# Reading a minibinder interface on a phage tail assembly chaperone

A threonine sits on a loop between two helices of our target, a phage tail assembly chaperone from Lactobacillaceae. It offers a partner a methyl group to lean on, a hydroxyl to bond with and an accessible stretch of backbone. Around it lie an aspartate and a helical surface of mixed hydrophobic and polar residues. What should a 64-residue minibinder bring to such a site?

Target sequence: MLKIKLNLLKIKRTILIKGGASNVVKIANLSKFANNVALNQLKLVDANTDDTASLINSSNTMIDSQDAFIGEVEKSLKEVFHLNKKEVDRVMDEVSVPDLMAFVNYVYGRMNGATDEDFEQAPKD

Starting binder: SVLELVKELKEAFKTTDNVSPAIKSIFIAMLAKVIVEPASGELTEKEAEEKLSSLLSEYREYAQ

Modelled complex:
């Protein structure tokens, strides 16, 4: 069982999650969605600004990957973290995408042996 | 122009190592919206320039 702090989700409690293979797979999948958002952000920054079609396409792709990530986060909040409906709705309403990505990175790291001390944006101590 | 402001903002993202990835992500998302949100009658070129100018000014404030 892993103690996961929820302060990046603006929730002032710690939960216990199982560190077994099922949750590892689900969190690894969520991490892939987060990585895709980060990748598409880089593609937008690097897109040729003089090519309007390329700029629009990379912008749409980034927005679509962000929407897909948000959907997967909502699903995982229910299935992995077992948050109730009120908590899920609040997180989806109040927590920024970068903070959701930081939360996913935090949980992924914790499931792979990192400690709370390894994360600057995670709750300390 | 819109495209010149886009170039300036993208260059600012590339040259500011002191701005966190989280802050950059927020501004990149707002940039993407200004690029794709123009609808007939809702967003003129002038309005897009104003939004981009505001984004660039705010970003540079974080970079100081």
């Amino acid at each position: 069982m892993l103690k996961i702090k929820l302060n990046l989700l603006k929730i002032k409690r710690t939960i216990l999650i199982k560190g077994g293979a099922s949750n590892v797979v689900k969190i690894a999948n969520l991490s892939k969605f987060a990585n895709n958002v980060a990748l598409n952000q880089l593609k937008l920054v690097d897109a040729n600004t003089d090519d309007t079609a390329s700029l629009i396409n990379s912008s749409n792709t980034m927005i679509d990957s962000q929407d897909a990530f948000i959907g997967e986060v909502e699903k995982s909040l229910k299935e992995v973290f077992h948050l109730n409906k009120k908590e899920v709705d609040r997180v989806m309403d109040e927590v920024s995408v970068p903070d959701l990505m930081a939360f996913v990175n935090y949980v992924y790291g914790r499931m792979n042996g990192a400690t709370d001390e390894d994360f600057e944006q995670a709750p300390k101590d | 122009s819109v495209l010149e402001l886009v170039k300036e903002l993208k260059e600012a993202f590339k040259t500011t190592d002191n701005v966190s990835p989280a802050i950059k992500s927020i501004f990149i998302a707002m940039l993407a919206k200004v690029i794709v949100e123009p609808a007939s009658g809702e967003l003129t070129e002038k309005e897009a320039e104003e939004k981009l100018s505001s984004l660039l000014s705010e970003y540079r404030e974080y970079a100081q």

Every structure and binding outcome here is computed, and none has been measured.

At the start, the binder's first helix follows the target's loop. Binder L3, V6 and K7 rest against that threonine, T49, and K7 forms a salt bridge with target D50. Binder K10 hydrogen-bonds to T49 and to the backbone of target L44, V45 and A47, while binder K14 lies against V45.

On the binder's second helix, S25 hydrogen-bonds to target Q41, I26 meets target P98, and I28 covers target Q41 and V45. Binder A32, I35 and V36 follow the target helix carrying L55, I56, S59 and I63.

All mutations are in the binder. Each trial is built on, and compared with, the best design so far, the incumbent.

## A22->I and I35->M

What do A22->I and I35->M do together? Predicted binding is much weaker. Binder A22 only grazes target P98, whereas I35 fits against target L55, I56 and S59. The variant has no reliable placement on the target, so its new contacts cannot be read. Flexible methionine may fill that patch less well than branched isoleucine, but either mutation could be responsible.

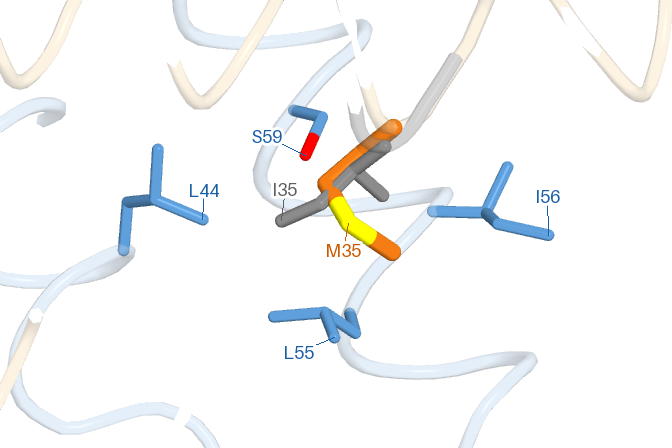
I35->M near target L44, L55, I56 and S59, with the old side chain gray, the new one orange and the target's residues blue. Dashes in these pictures mark polar contacts in a single prediction; some don't hold up in repeat predictions, and the text doesn't count them.

## K10->E, S25->K, I28->M and A32->L

How does the binder take K10->E, S25->K, I28->M and A32->L? The set is predicted to be strongly deleterious, and no convincing complex emerges. Binder K10 donates hydrogen bonds to backbone carbonyls where a target helix ends, which a negatively charged glutamate cannot do. The other mutations disturb the bond to target Q41, the cover over V45 and the close approach to S59 and I63. Any of them could contribute.

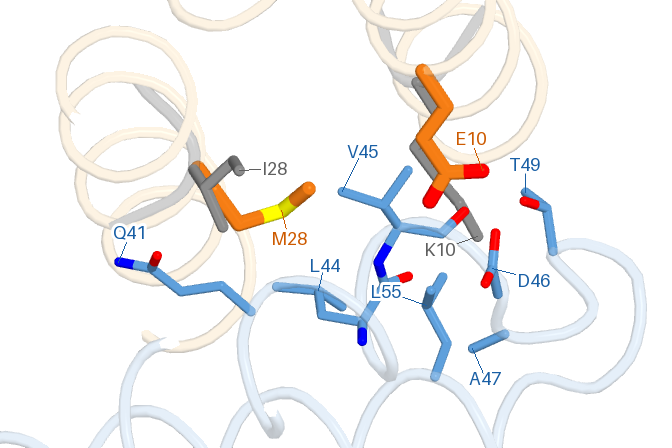
K10->E and I28->M near target Q41, L44, V45, A47 and T49, with the variant laid onto the earlier design's pose.

## L3->N, K10->R, I26->V and A29->L

What follows from L3->N, K10->R, I26->V and A29->L? Predicted affinity is far lower, with the binder's position left uncertain. Arginine keeps the charge of binder K10, but its broad, flat tip may not fit where a compact ammonium group does. The side chains facing target T49 and P98 also change, and a leucine replaces an alanine that skims target M62 and Q66, so arginine cannot be singled out.

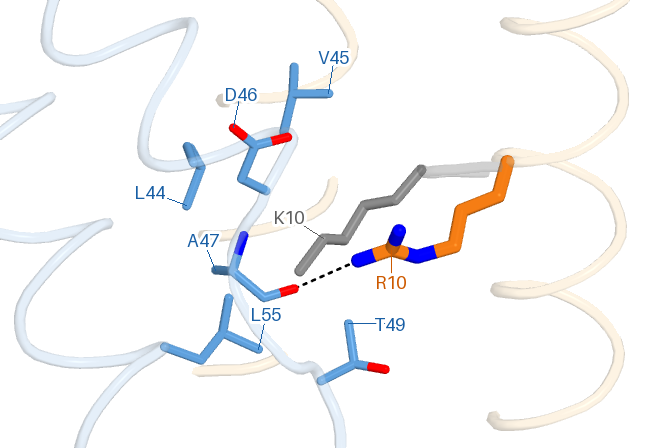
K10->R near target L44, V45, A47 and T49.

## A22->T and V36->L

Where do A22->T and V36->L leave us? The pair is expected to hurt. Binder T22 makes fuller contact with target P98 than alanine does. Binder V36 lies against target S59 and I63, whereas L36 touches I56, S59 and N60. Losing the hydrophobic partner I63 may cost more than the new contacts return.

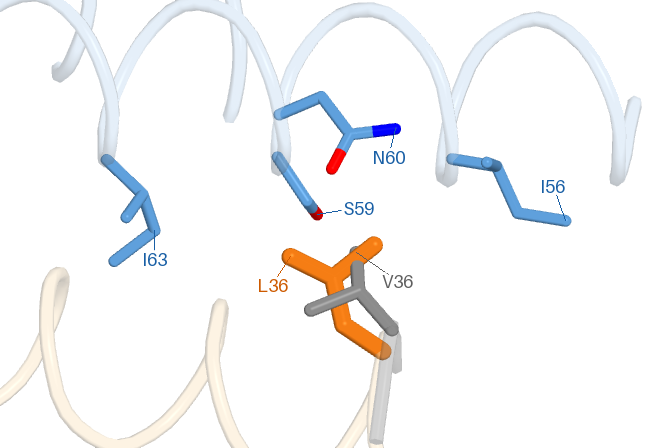
V36->L near target I56, S59, N60 and I63.

## I26->K and V36->N

And if we make I26->K and V36->N? Predicted binding is far weaker. Binder K26 still reaches target P98. Binder N36 keeps target I63 but loses S59, which instead hydrogen-bonds to the backbone of binder A32. Both mutations put polar groups against hydrocarbon, and the likely cost is shedding water without an adequate replacement.

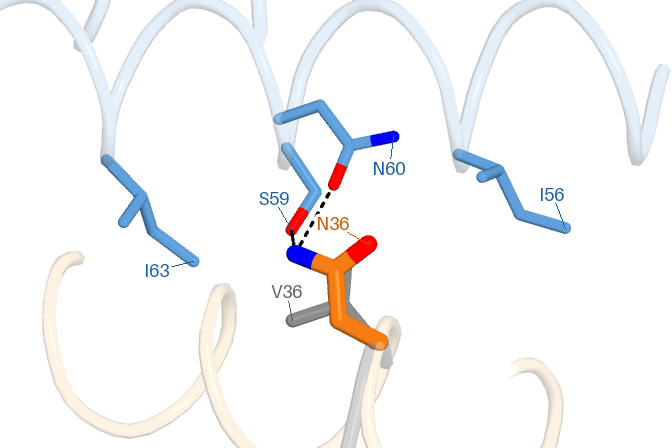
V36->N near target I56, S59, N60 and I63.

## L3->Q and A32->V

What is the effect of L3->Q with A32->V? They are expected to hurt badly, and the model finds no dependable binding arrangement. Binder L3 rests on the target's loop at T49, while A32 sits against target S59 and I63. Where helices approach closely, even valine's two extra methyl groups could push them apart, though this pair alone cannot establish that.

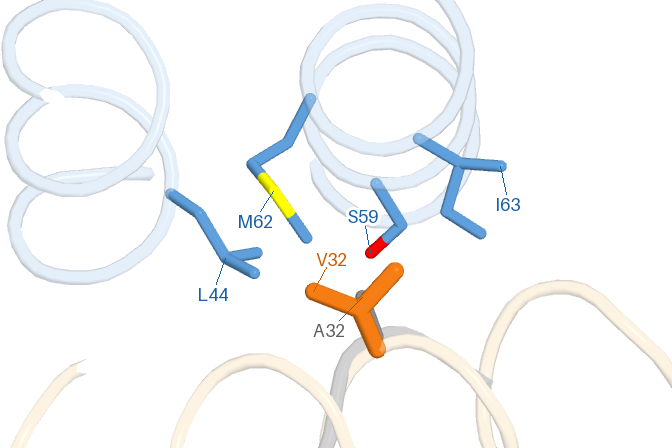
A32->V near target L44, S59, M62 and I63, with the variant laid onto the earlier design's pose.

## I26->V and I35->L

How do I26->V and I35->L compare with the incumbent? Predicted affinity is lower. Binder V26 retains the contact with target P98. Binder L35, however, only brushes target L44, L55, I56 and S59, where isoleucine sits firmly against L55, I56 and S59. The two isomers branch at different carbons, and that shape difference plausibly loosens the fit.

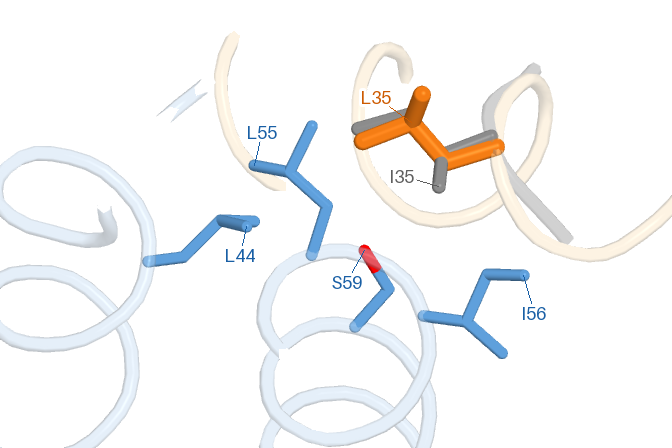
I35->L near target L44, L55, I56 and S59.

## L3->Q and K7->R

What happens with L3->Q and K7->R? Predicted binding is stronger, and this variant becomes the incumbent. Binder Q3 trades leucine's nonpolar contact with target T49 for a hydrogen bond to that residue's backbone. Binder R7 keeps both the T49 contact and the salt bridge to target D50, and its guanidinium group may suit the carboxylate better. Either could supply the gain. Since Q3 is tolerated here, A32->V becomes the likelier cause of the earlier loss.

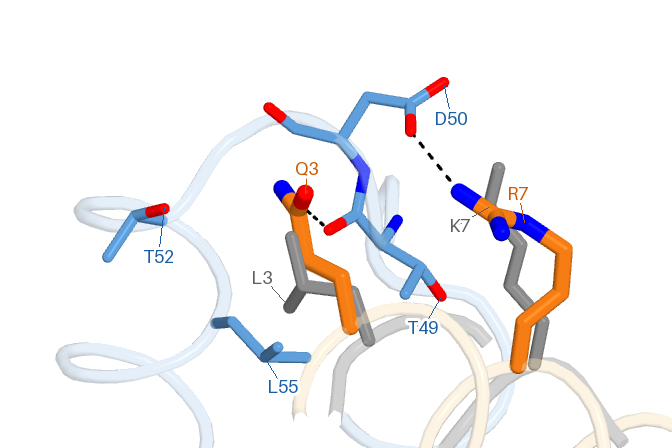
K7->R and L3->Q near target T49, D50, T52 and L55.

## Q3->L and P38->N

What comes of Q3->L together with P38->N? The pair is predicted to be beneficial, and both are carried forward. Binder L3 gives up the backbone bond and only skims target T49, T52 and L55. Neither proline nor asparagine at binder position 38 holds a steady target contact.

Nearby, though, binder V36 gains target N60 and binder A39 gains target I56, while binder K10 loses its bond to the V45 backbone. Removing a proline may let the end of the second helix settle closer, an indirect effect that this pair does not isolate.

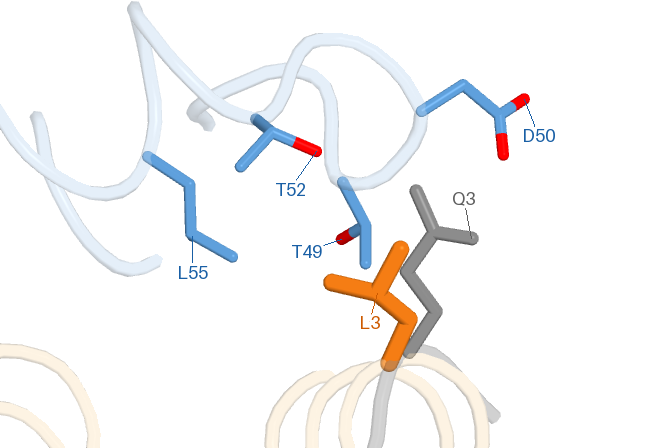
Q3->L near target T49, D50, T52 and L55.

## R7->N, A22->E, I28->L and A32->I

How does the new incumbent respond to R7->N, A22->E, I28->L and A32->I? Predicted affinity is much lower, and no trustworthy pose remains. Asparagine cannot replace binder R7's salt bridge to target D50, glutamate brings charge beside target P98, and leucine reshapes the side chain over target Q41 and V45. Binder A32 is also enlarged again, which fits crowding against target S59 and I63 without proving it.

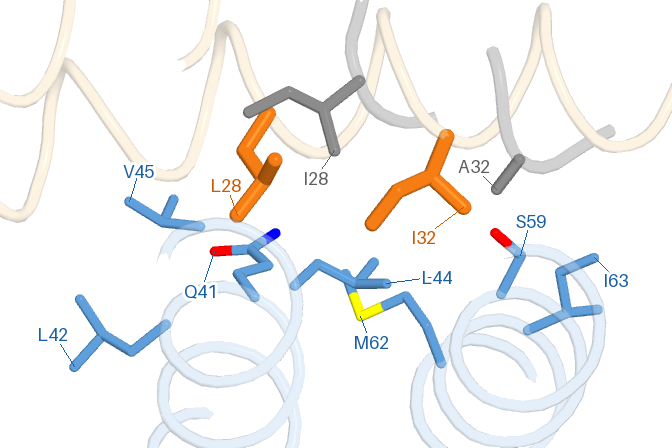
A32->I and I28->L near target Q41, L44, V45, S59, M62 and I63.

## V6->I, I26->L, A29->S and M30->A

What should we expect from V6->I, I26->L, A29->S and M30->A? Predicted affinity is higher, and the whole set enters the incumbent. Binder I6 keeps valine's partners, target T49 and L55, with an extra carbon to offer, and binder L26 stays on target P98. Binder A29 only skims target M62 and Q66, but S29 hydrogen-bonds to Q66. Position 30 has no lasting target contact either way. The new bond is an attractive explanation, although the credit belongs to the group.

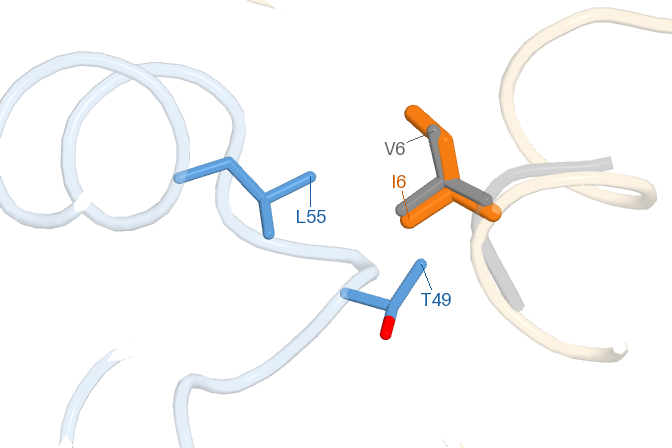
V6->I near target T49 and L55.

## I6->V, R7->K, K10->Y and I28->L

What about I6->V, R7->K, K10->Y and I28->L? The combination is predicted to be highly deleterious. Binder V6 loses target T49, and K7 lacks the salt bridge to target D50. Binder Y10 touches target V45 and T49 and bonds to the L44 backbone, but lysine's hydrogen bonds to A47 and T49 are gone. Binder K14 also leaves V45. Binder L28 adds target L44 and I35 regains target L55, yet these gains apparently cannot offset the looser hold on the loop.

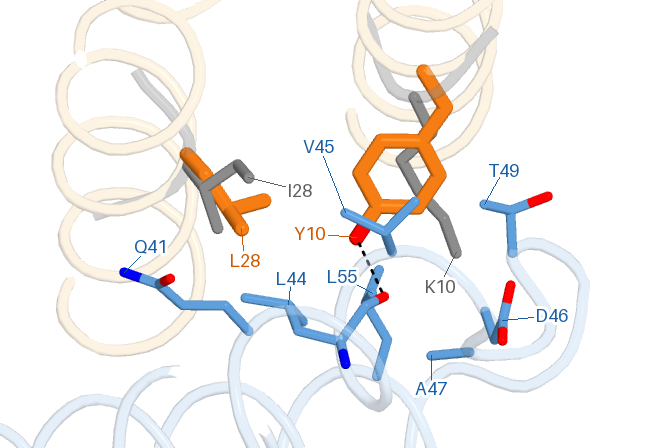
K10->Y and I28->L near target Q41, L44, V45, A47 and T49.

## I28->G and S29->M

How do I28->G and S29->M fare? Predicted binding is weaker. Glycine removes the binder's side chain over target Q41 and V45, and tends to destabilize helices. Binder M29 lies against target M62, I63 and Q66 but gives up serine's hydrogen bond.

The interface also shifts. Binder A22 and I23 pick up target M101 and P98, and binder K10 recovers the V45 backbone. Meanwhile binder I6, S25 and V36 lose target L55, Q41 and N60, respectively. The new contacts seem a poor exchange for the old.

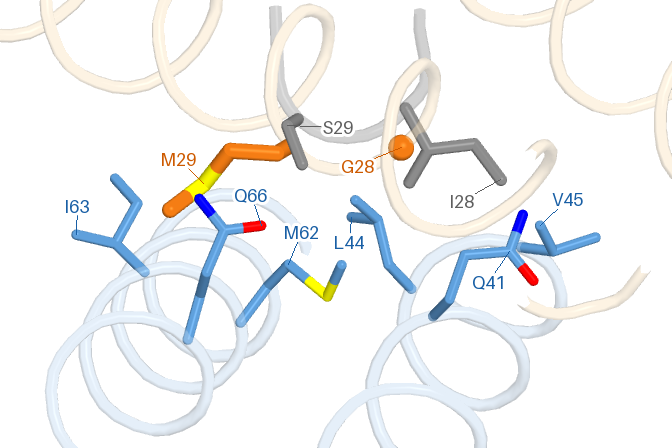
S29->M and I28->G near target Q41, V45, M62, I63 and Q66.

## I35->L and A39->Y

What do we get from I35->L with A39->Y? The pair is expected to hurt. Binder Y39 keeps alanine's contact with target I56 and extends to T52. Binder L35 again sits loosely, only grazing target L44, I56 and S59. Seeing this with two different companion mutations strengthens the case for isoleucine, and leaves tyrosine's own effect unknown.

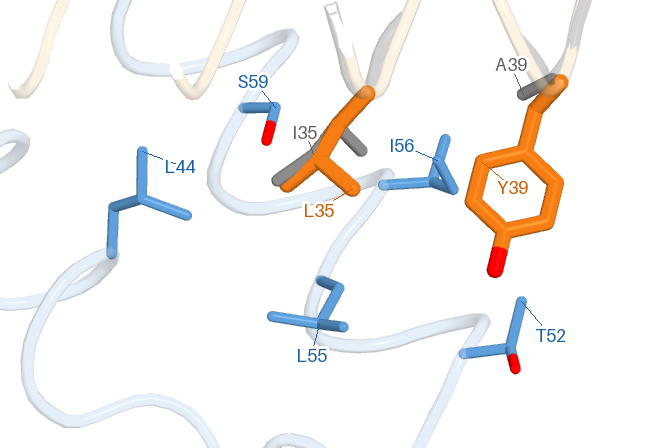
I35->L and A39->Y near target L44, T52, I56 and S59.

## K14->E and K33->W

Which way do K14->E and K33->W move the design? They are predicted to be deleterious. Binder W33 rests on target I63, which lysine scarcely reaches, and binder K10 regains the V45 backbone bond. Binder E14 still touches target V45 but places a negative charge near target D46. Repulsion there may outweigh the added contacts.

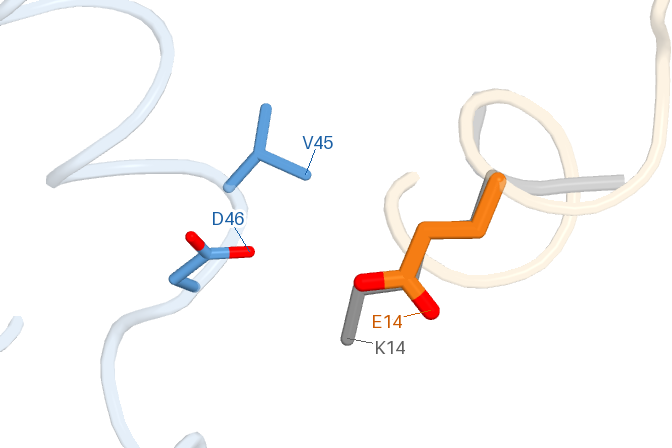
K14->E near target V45 and D46.

## A22->L and I28->V

What is the result of A22->L and I28->V? Predicted affinity is lower. Binder L22 makes fuller contact with target P98 than alanine does, and V28 keeps isoleucine's partners, target Q41 and V45. The contacts do not explain the loss, though valine may fill the space less completely.

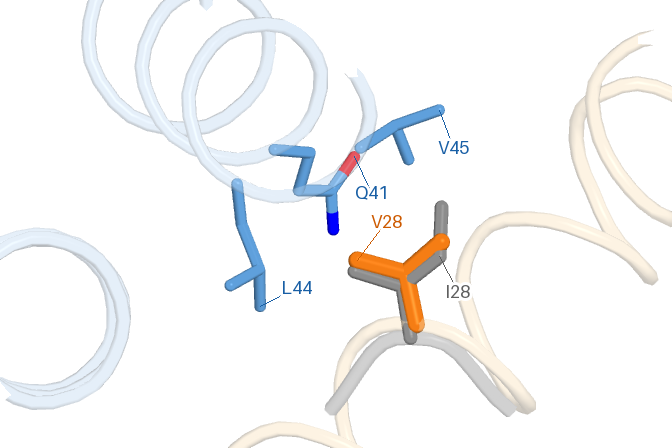
I28->V near target Q41, L44 and V45.

## What this target wants

The best design is the incumbent from trial 11, carrying V6->I, K7->R, I26->L, A29->S, M30->A and P38->N. Its predicted binding is much stronger than the starting design's, and its interface is modelled with confidence.

Final binder: SVLELIRELKEAFKTTDNVSPAIKSLFISALAKVIVENASGELTEKEAEEKLSSLLSEYREYAQ

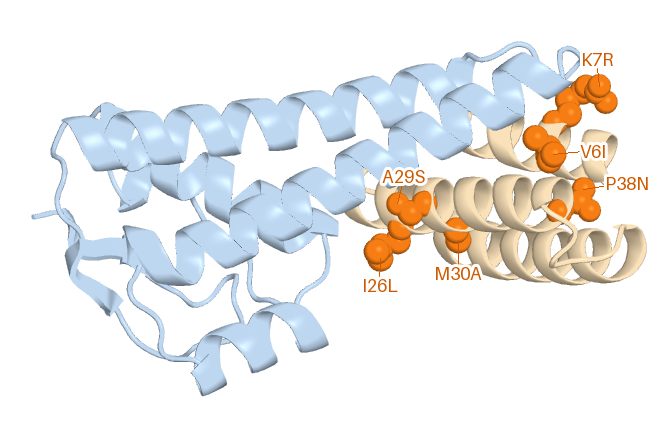
The final complex, with the target pale blue, the binder pale orange and the side chains that differ from the start as orange spheres.

Along the target's loop, the predictions favor isoleucine at binder position 6 against T49 and L55, arginine at 7 facing D50, and lysine at 10 bonding to T49 and the L44 and A47 backbone. They also favor lysine at 14, beside target V45 and D46.

On the binder's second helix, they favor serines at 25 and 29 for target Q41 and Q66, leucine at 26 on P98, and isoleucine at 28 over Q41 and V45. Alanine at 32, isoleucine at 35, valine at 36 and alanine at 39 match the target surface from I56 to I63, with asparagine in place of proline at binder 38.

The predictions lean against replacing binder K10 or I28, enlarging A22 or A32, reshaping I35, making positions 26 and 36 polar, or placing an acid near target D46. Because the mutations always come in groups, each preference is an inference, but together they favor a close fit and well-placed hydrogen bonds over added bulk.